User: A glutamate on a target strand sits among several residues of this antibody Fv's second heavy-chain loop. How do substitutions there and elsewhere affect the design?

The target, a DUF7264 domain-containing protein from Halomonadaceae: MSAPTLTITEGTTYGFETTWTSNDEARTPVDITGCTAQFAITPASSRRRLVDCTTENGGITLDGPTGHLAVRIAPEKTAGSYSSAWQGARYELRVTFPSGDVYSLLRGQVELIQGVIDG

The starting Fv: VH: QVQLVESGGVVVQPGGSLRLSCAASGFTFSRYDMHWVRQAPGKGLEWVSLISPKGYFTHYSDSVKGRFTISRDNSKNSLYLQMNSLRTEDTALYYCAKGEDGMLGYHYLDAWGQGTLVTVSS VL: QSVLTQPPSASGTPGQRVTISCSGSSANIANFLINWYQHLPGTAPKLLIYSNNNRPSGVPDRFSGSKSGTSASLAISGLQSEDEADYYCAATGSNFRQVFGGGTKLTVL

Predicted structure:
């Protein structure tokens, strides 16, 4: 099942929370203590990142033992953007373990809605 | 079995305040977005507010923003709505509703309570 | 005014197929996932269809959802008297805000 499309209003605070769990019926949280994470949005026609949220830049908060991630896109990351520049945009959330192993948790499409107030 | 039980709805004067509660059971409360949705007499459903699983994000409809505050206490499996500066148009049956448990959610409300009636009248 | 437009009423006789439409006032409805809720007055609303065409466990297969372009539809085949209720389409707007259609009152004649 593909992840849902994210719909972001330009120039506003956007965010979501998610918990990484096992795929079995127990749905056991994955311990992500010591991990780093990155959430990026790229347009379909370019490899330039429209948004880049990380544990290092304060855009992602982890609760390691519970497998919980909170991603925050600050308003200035989307302010002044045009929805046409975001056509076909995709997102990805990755987690990197201390071992160097990298997992891609979430992938999907992004839609930007023009704000009515210029920022 | 998932259960959501709202309480706190009463008759109150315009300009007054009221706090609604929703007691949750039958699921891991702290994993889910929680919502308030209301229905005024003779009207359709209107989304009021949401709070993310650990409370990092809250959002409000424009009609209540600045007057209502959503909160949750995950240790008590409880959701709250603090309503201030109440107006007659806030008269409605207020429902507590549970979002889905997905990696970003599938953005639907898969369980609802029976509602608690708030009447704002002089 | 709702962003999602539904007819205010619909009717049918037992055994018939009835459809309830849901259309957006913006081009963005084509990209949104549409949910449907059934509401019998005096009871809790119930999720009927999620993500355009999926039925939760316990919902009869005579309920189905579809989406084409800027329009979504709920179809009820084999209409029964207990299907008399209000039906709401809904979508998730920006920042996970929920948007409900105005609702359709279905009468079973």
């Amino acid at each position: 099942m593909s992840a849902p499309t994210l719909t972001i209003t330009e120039g506003t605070t956007y965010g979501f929370e998610t918990t990484w769990t096992s795929n079995d019926e127990a749905r056991t949280p994955v311990d992500i203590t010591g991990c780093t994470a990155q959430f990026a949005i790229t347009p379909a026609s370019s490899r330039r990142r429209l948004v880049d949220c990380t544990t290092e830049n304060g855009g992602i908060t982890l609760d390691g033992p519970t497998g919980h991630l909170a991603v925050r896109i600050a308003p200035e990351k989307t302010a002044g953007s045009y929805s046409s520049a975001w056509q076909g945009a995709r997102y990805e959330l990755r987690v990197t373990f201390p071992s160097g192993d990298v997992y891609s948790l979430l992938r999907g499409q992004v839609e930007l809605i023009q704000g009515v107030i210029d920022g | 079995q998932v259960q959501l039980v709202e309480s706190g709805g009463v008759v109150v004067q315009p300009g007054g305040s009221l706090r609604l509660s929703c007691a949750a059971s039958g699921f891991t409360f702290s994993r889910y977005d929680m919502h308030w949705v209301r229905q005024a007499p003779g009207k359709g459903l209107e989304w009021v507010s949401l709070i993310s699983p650990k409370g990092y994000f809250t959002h409000y409809s424009d009609s209540v923003k600045g007057r209502f505050t959503i909160s949750r206490d995950n240790s008590k499996n409880s959701l709250y709505l603090q309503m201030n500066s109440l107006r007659t148009e806030d008269t409605a049956l207020y429902y507590c509703a549970k979002g889905e448990d997905g990696m970003l959610g599938y953005h639907y409300l898969d369980a609802w309570g029976q509602g608690t009636l708030v009447t704002v009248s002089s | 005014q709702s962003v999602l437009t539904q007819p205010p009423s619909a009717s049918g006789t037992p055994g018939q197929r009835v459809t309830i439409s849901c259309s957006g006032s913006s081009a963005n409805i084509a990209n949104f996932l549409i949910n449907w809720y059934q509401h019998l007055p005096g009871t809790a609303p119930k999720l009927l269809i999620y993500s355009n065409n999926n039925r939760p466990s316990g919902v009869p297969d005579r309920f189905s959802g579809s989406k084409s372009g800027t329009s979504a539809s709920l179809a009820i085949s084999g209409l029964q008297s207990e299907d008399e209720a209000d039906y709401y389409c809904a979508a998730t707007g920006s920042n996970f805000r929920q948007v409900f259609g105005g609702g359709t009152k279905l009468t079973v004649l």

Expert: All structures and binding changes here are computational predictions, not observations. Numbering is sequential along each chain. Heavy CDR-H2 surrounds that glutamate, target Glu17, while CDR-H3 reaches target Pro4 and Phe16, and light CDR-L3 lies along target Thr7 and Tyr14.

User: What does heavy F57H + heavy M103Y + light F32R do?

Expert: Computed binding goes down sharply. Originally, heavy Phe57 rests against target Gly15, Phe16, Glu17 and Arg72, heavy Met103 against target Leu106, and light Phe32 against target Thr7. The variant has no reliable pose, and no single substitution can be blamed.

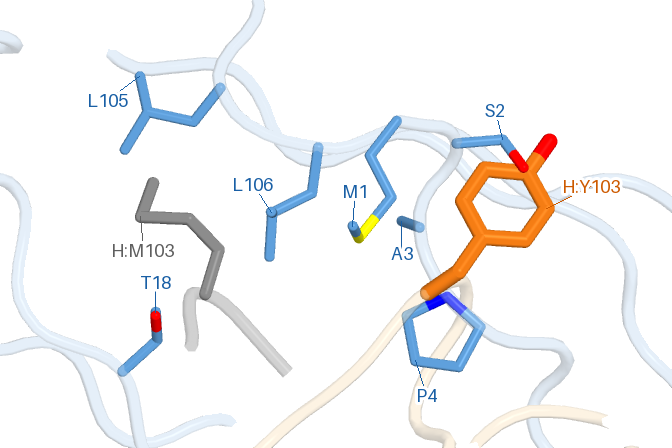
Heavy M103Y is overlaid on the earlier pose, with the old side chain gray, the new one orange, and target residues including Thr18 and Leu106 blue. Dashes in these pictures mark polar contacts in a single prediction; some don't hold up in repeat predictions, and the text doesn't count them.

User: And heavy K54R?

Expert: Predicted affinity is higher, making this the best design so far. Like lysine, arginine forms a salt bridge with target Asp63, hydrogen-bonds to target Thr66 and lies against target His68. Its broad guanidinium group may suit this patch better. Heavy Tyr106 also moves from target Pro4 to target Phe16 and the Glu17 backbone.

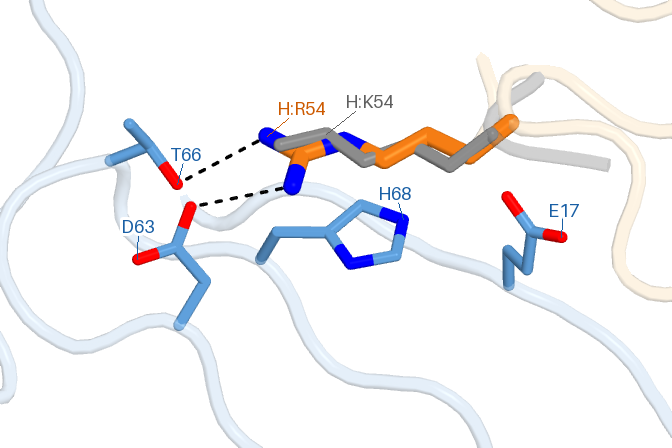
Heavy K54R is shown with target Glu17, Asp63, Thr66 and His68.

User: Building on that, what about light I29T?

Expert: It is predicted to be tolerated, without a gain, and is not kept. Neither side chain steadily contacts the target. Heavy Tyr106 loses its new contacts, suggesting that they contribute little.

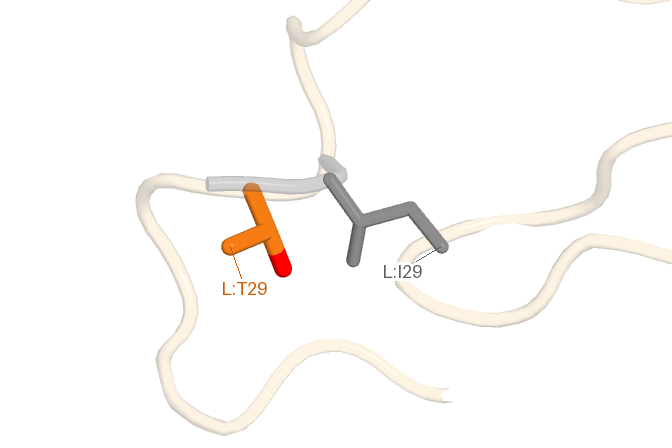
Light I29T is shown with no target residue nearby.

User: How does heavy Y56K + light F32Y + light N95D fare?

Expert: The modelled interface deteriorates. Heavy Tyr56 lies against target Glu17 and Ala70, which lysine only grazes. Light Tyr32 loses contact with target Thr7, and light Asp95 switches backbone pairing from target Thr7 to Thr5 as the pose shifts. These effects cannot be separated.

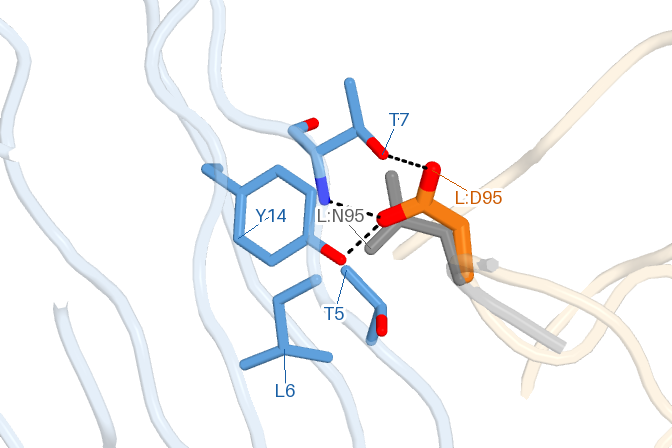
Light N95D is shown near target Thr5, Thr7 and Tyr14, with the old binder overlaid on the new pose.

User: What happens with heavy R54Q?

Expert: Predicted affinity is much lower, and no dependable pose emerges. Glutamine can hydrogen-bond but is neutral, so losing the salt bridge to target Asp63 is a likely cause.

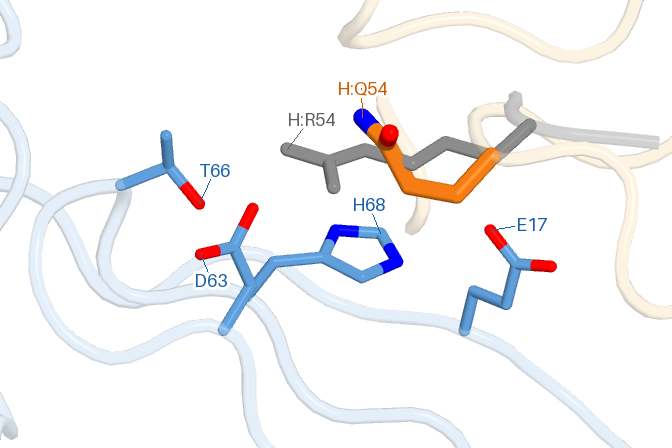
Heavy R54Q appears beside target Glu17, Asp63, Thr66 and His68.

User: And heavy R54T?

Expert: It is predicted to be very damaging. Threonine keeps the backbone hydrogen bond to target Glu17 and adds contacts there, but no longer reaches target Asp63, Thr66 or His68. This position appears to need both length and positive charge, so arginine stays.

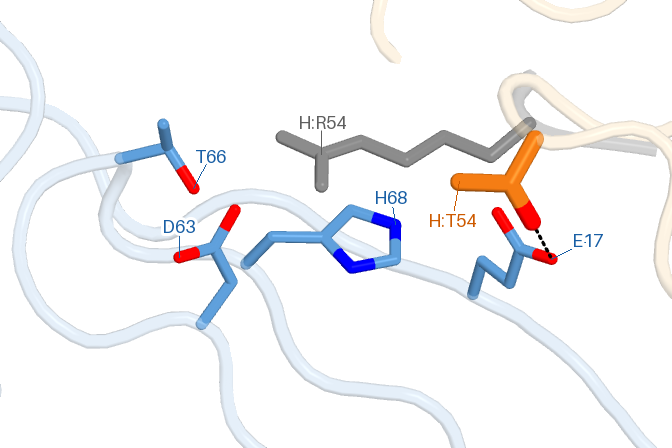
Heavy R54T is drawn with target Glu17, Asp63, Thr66 and His68.

User: What does light S94T change?

Expert: Computed binding goes down. Serine sits against target Thr7 and hydrogen-bonds to target Thr9, whereas threonine bonds to the target Thr7 backbone instead. Its extra methyl group may turn the hydroxyl away from its former partner.

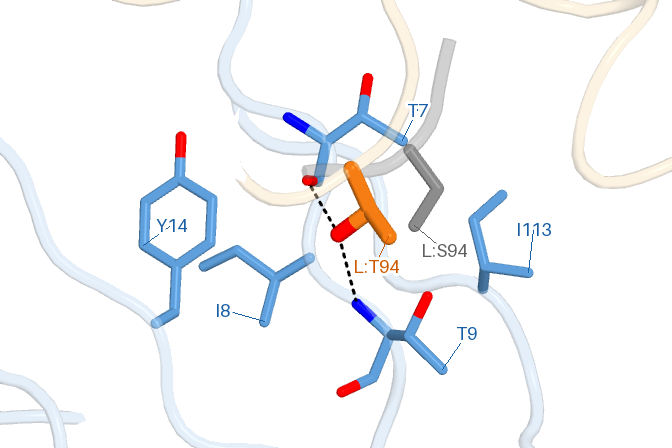
Light S94T is shown near target Thr7, Ile8 and Thr9.

User: What about heavy D101S + light F32A + light F96T?

Expert: The modelled interface deteriorates severely, leaving no trustworthy pose. The variant removes heavy Asp101, which pairs with target Arg27, and two rings: light Phe32 on target Thr7, and light Phe96 on target Leu6, Tyr14 and Phe16. Lost charge pairing and lost nonpolar surface could both contribute.

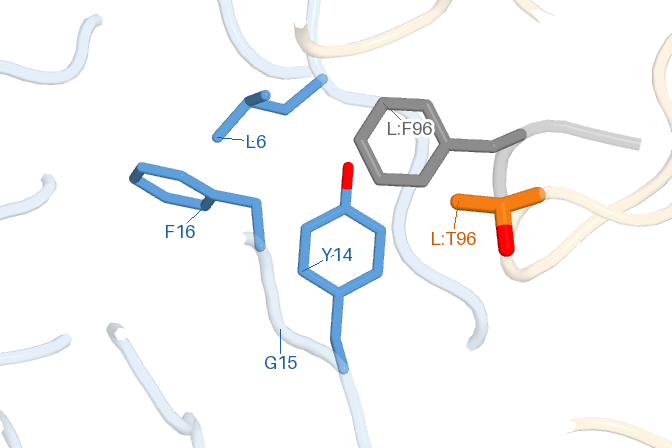
Light F96T appears with target Leu6, Tyr14 and Phe16.

User: And light F32I alone?

Expert: Predicted affinity is about the same, so it is not carried forward. Isoleucine gives up the ring's contact with target Thr7, which therefore seems dispensable.

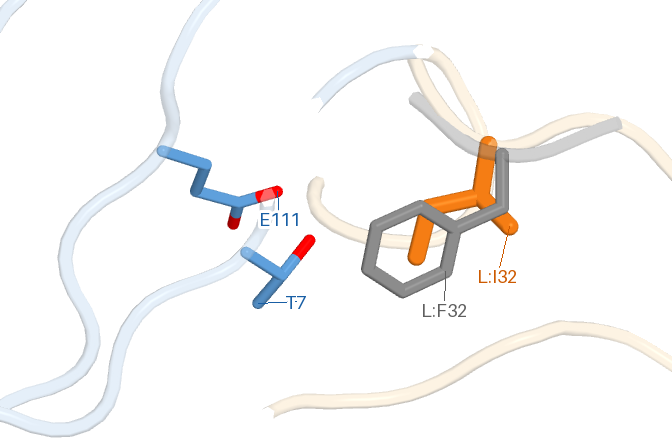
Light F32I is drawn near target Thr7 and Glu111.

User: How does heavy D33T + light N31R + light F32M compare?

Expert: Computed binding goes up, and all three are carried forward. Light Asn31 only brushes target Glu111, while arginine lies against it and forms a salt bridge. Light Met32 drops the contact with target Thr7, and heavy position 33 has no steady contact before or after. The bridge or the more positive overall charge may help, but no substitution is isolated.

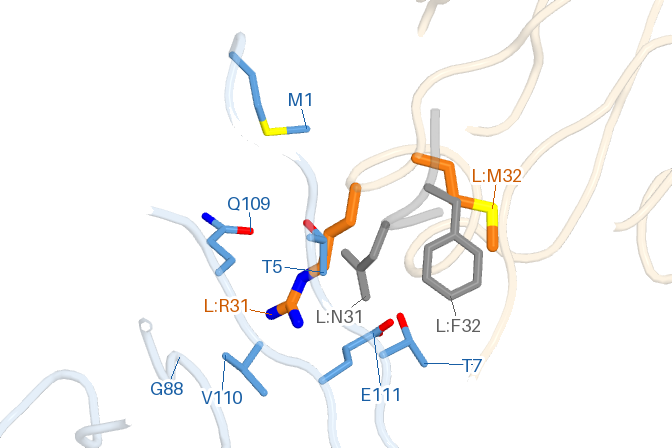
Light N31R + light F32M are shown with target Thr5, Thr7 and Glu111.

User: What does light N28K do on that background?

Expert: It is predicted to be advantageous and joins the best design so far. Neither residue steadily touches the target, so contacts do not explain the gain.

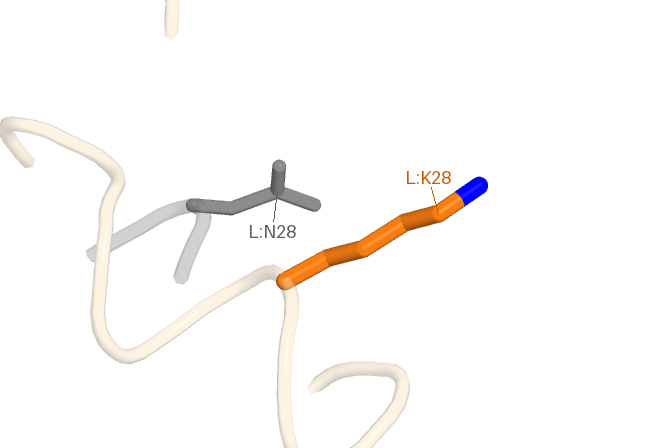
Light N28K is shown with no target residue close enough to draw.

User: And light N95V?

Expert: Computed binding goes down steeply. Asparagine pairs backbone to backbone with target Thr7, hydrogen-bonds to target Thr12 and the Thr9 backbone, and rests on target Tyr14. Valine merely skims target Thr7, and light Ser94 loses its contacts too. A branched, nonpolar side chain probably cannot support this network.

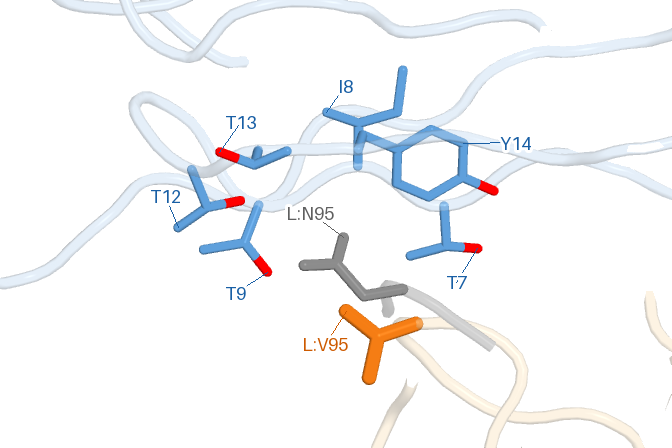
Light N95V appears beside target Thr7, Thr9, Thr12 and Tyr14.

User: What about light R31K?

Expert: Computed binding is essentially unchanged, and arginine stays. Lysine hardly reaches target Glu111, so the salt bridge itself seems unnecessary, though a nearby positive charge may still help.

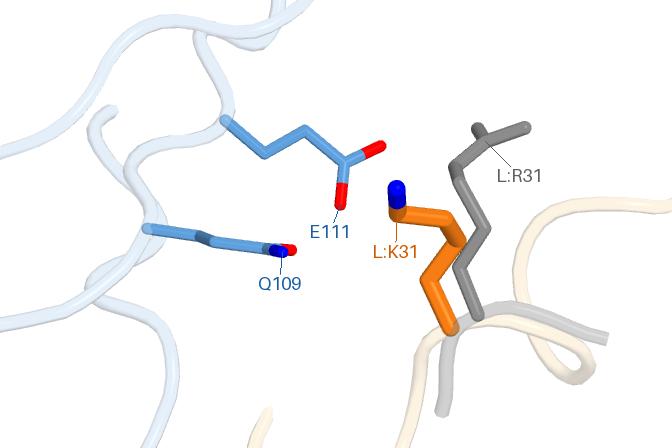
Light R31K is drawn with target Gln109 and Glu111.

User: What comes of heavy R31G + heavy P53I + light N95F?

Expert: Predicted affinity is far lower, with no credible pose. Beforehand, heavy Arg31 bonds to the target Arg27 backbone and heavy Pro53 sits against target Glu17. Losing the light Asn95 network is a plausible cause given the valine result, but the other substitutions may also matter.

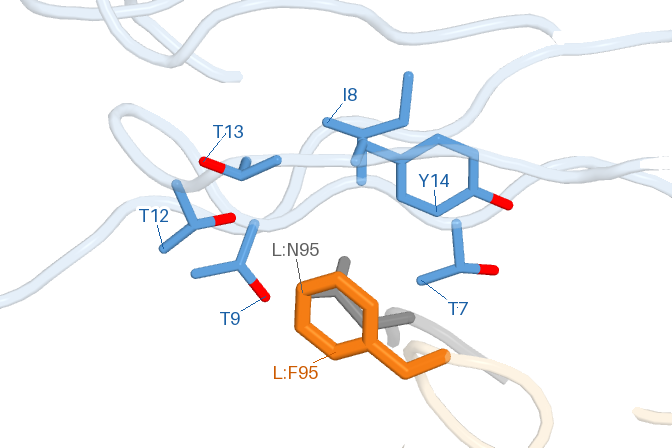
Light N95F is shown near target Thr7, Thr9, Thr12 and Tyr14.

User: How does heavy F57Q fare?

Expert: The modelled interface deteriorates greatly. Glutamine still meets target Gly15 and Phe16, even bonding to the former's backbone, but loses target Glu17 and Arg72. The pose shifts, and heavy Leu104 and Tyr106 leave target Phe16. The flat phenyl ring probably helps seat the heavy chain across this strand.

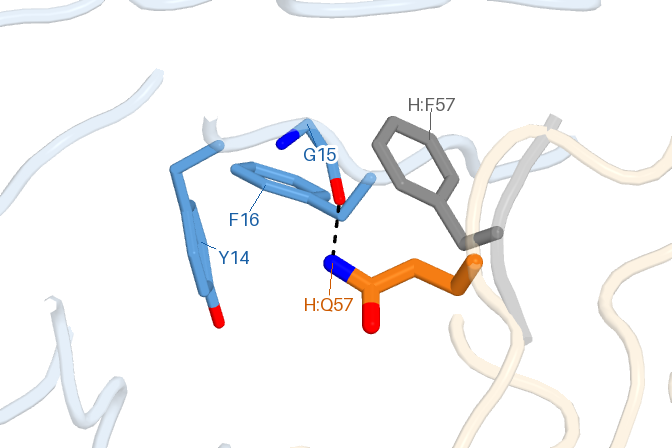
Heavy F57Q appears with target Tyr14, Gly15 and Phe16, with the old binder overlaid on the new pose.

User: And heavy M103N + heavy H107S + light S94D?

Expert: The combination is predicted to be strongly damaging. Heavy Asn103 keeps the backbone bond to target Thr18 but trades target Trp20 and Leu105 for Leu106. Heavy Ser107 scarcely reaches target Pro4, where histidine rests. Light Asp94 retains serine's contacts, yet light Asn95 loses its bonds to target Thr9 and Thr12. Either reduced packing or the disturbed network could be responsible.

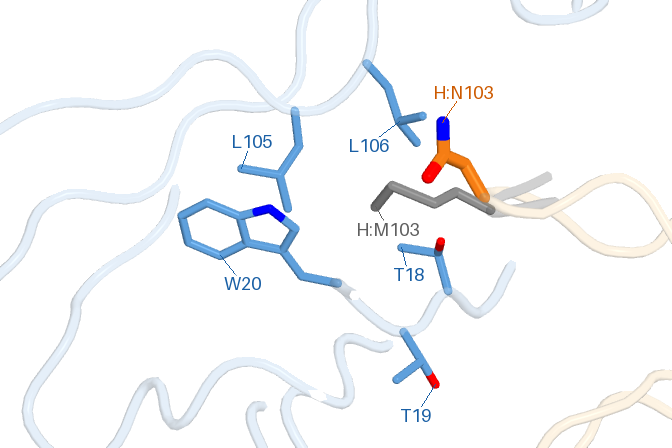
Heavy M103N is drawn with target Thr18, Trp20, Leu105 and Leu106.

User: Which design is best overall?

Expert: The one with heavy D33T + K54R and light N28K + N31R + F32M, whose predicted affinity is much higher than the starting Fv's.

Its sequences: VH: QVQLVESGGVVVQPGGSLRLSCAASGFTFSRYTMHWVRQAPGKGLEWVSLISPRGYFTHYSDSVKGRFTISRDNSKNSLYLQMNSLRTEDTALYYCAKGEDGMLGYHYLDAWGQGTLVTVSS VL: QSVLTQPPSASGTPGQRVTISCSGSSAKIARMLINWYQHLPGTAPKLLIYSNNNRPSGVPDRFSGSKSGTSASLAISGLQSEDEADYYCAATGSNFRQVFGGGTKLTVL

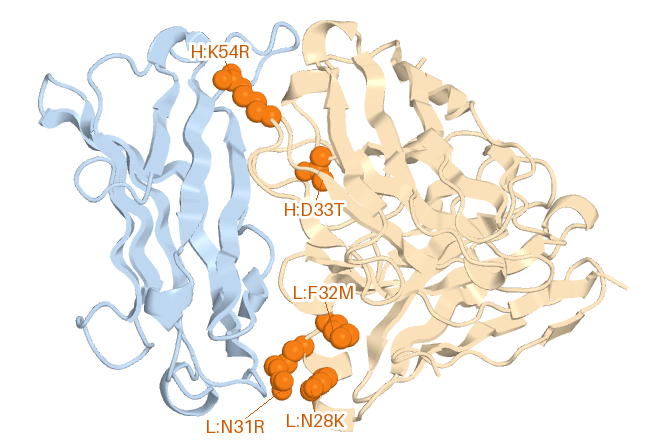
The whole final complex is shown with the target pale blue, the binder pale orange and the substituted side chains as orange spheres.

User: What does this target want from a binder?

Expert: The predictions favor two anchors. Around target Glu17, they favor a long, positive side chain at heavy 54, preferably arginine, facing target Asp63, and phenylalanine at heavy 57. Along target Thr7 to Tyr14, they favor small, polar light Ser94 and Asn95.

Heavy Tyr56, Met103 and His107 and light Phe96 supply packing that looks worth keeping, though the evidence comes from combined substitutions. Light 31 accepts arginine or lysine, light 32 needs no ring, and lysine is favored at light 28 for unclear reasons. The predictions argue against neutral or short residues at heavy 54, a polar replacement at heavy 57, and beta-branched side chains at light 94 or 95.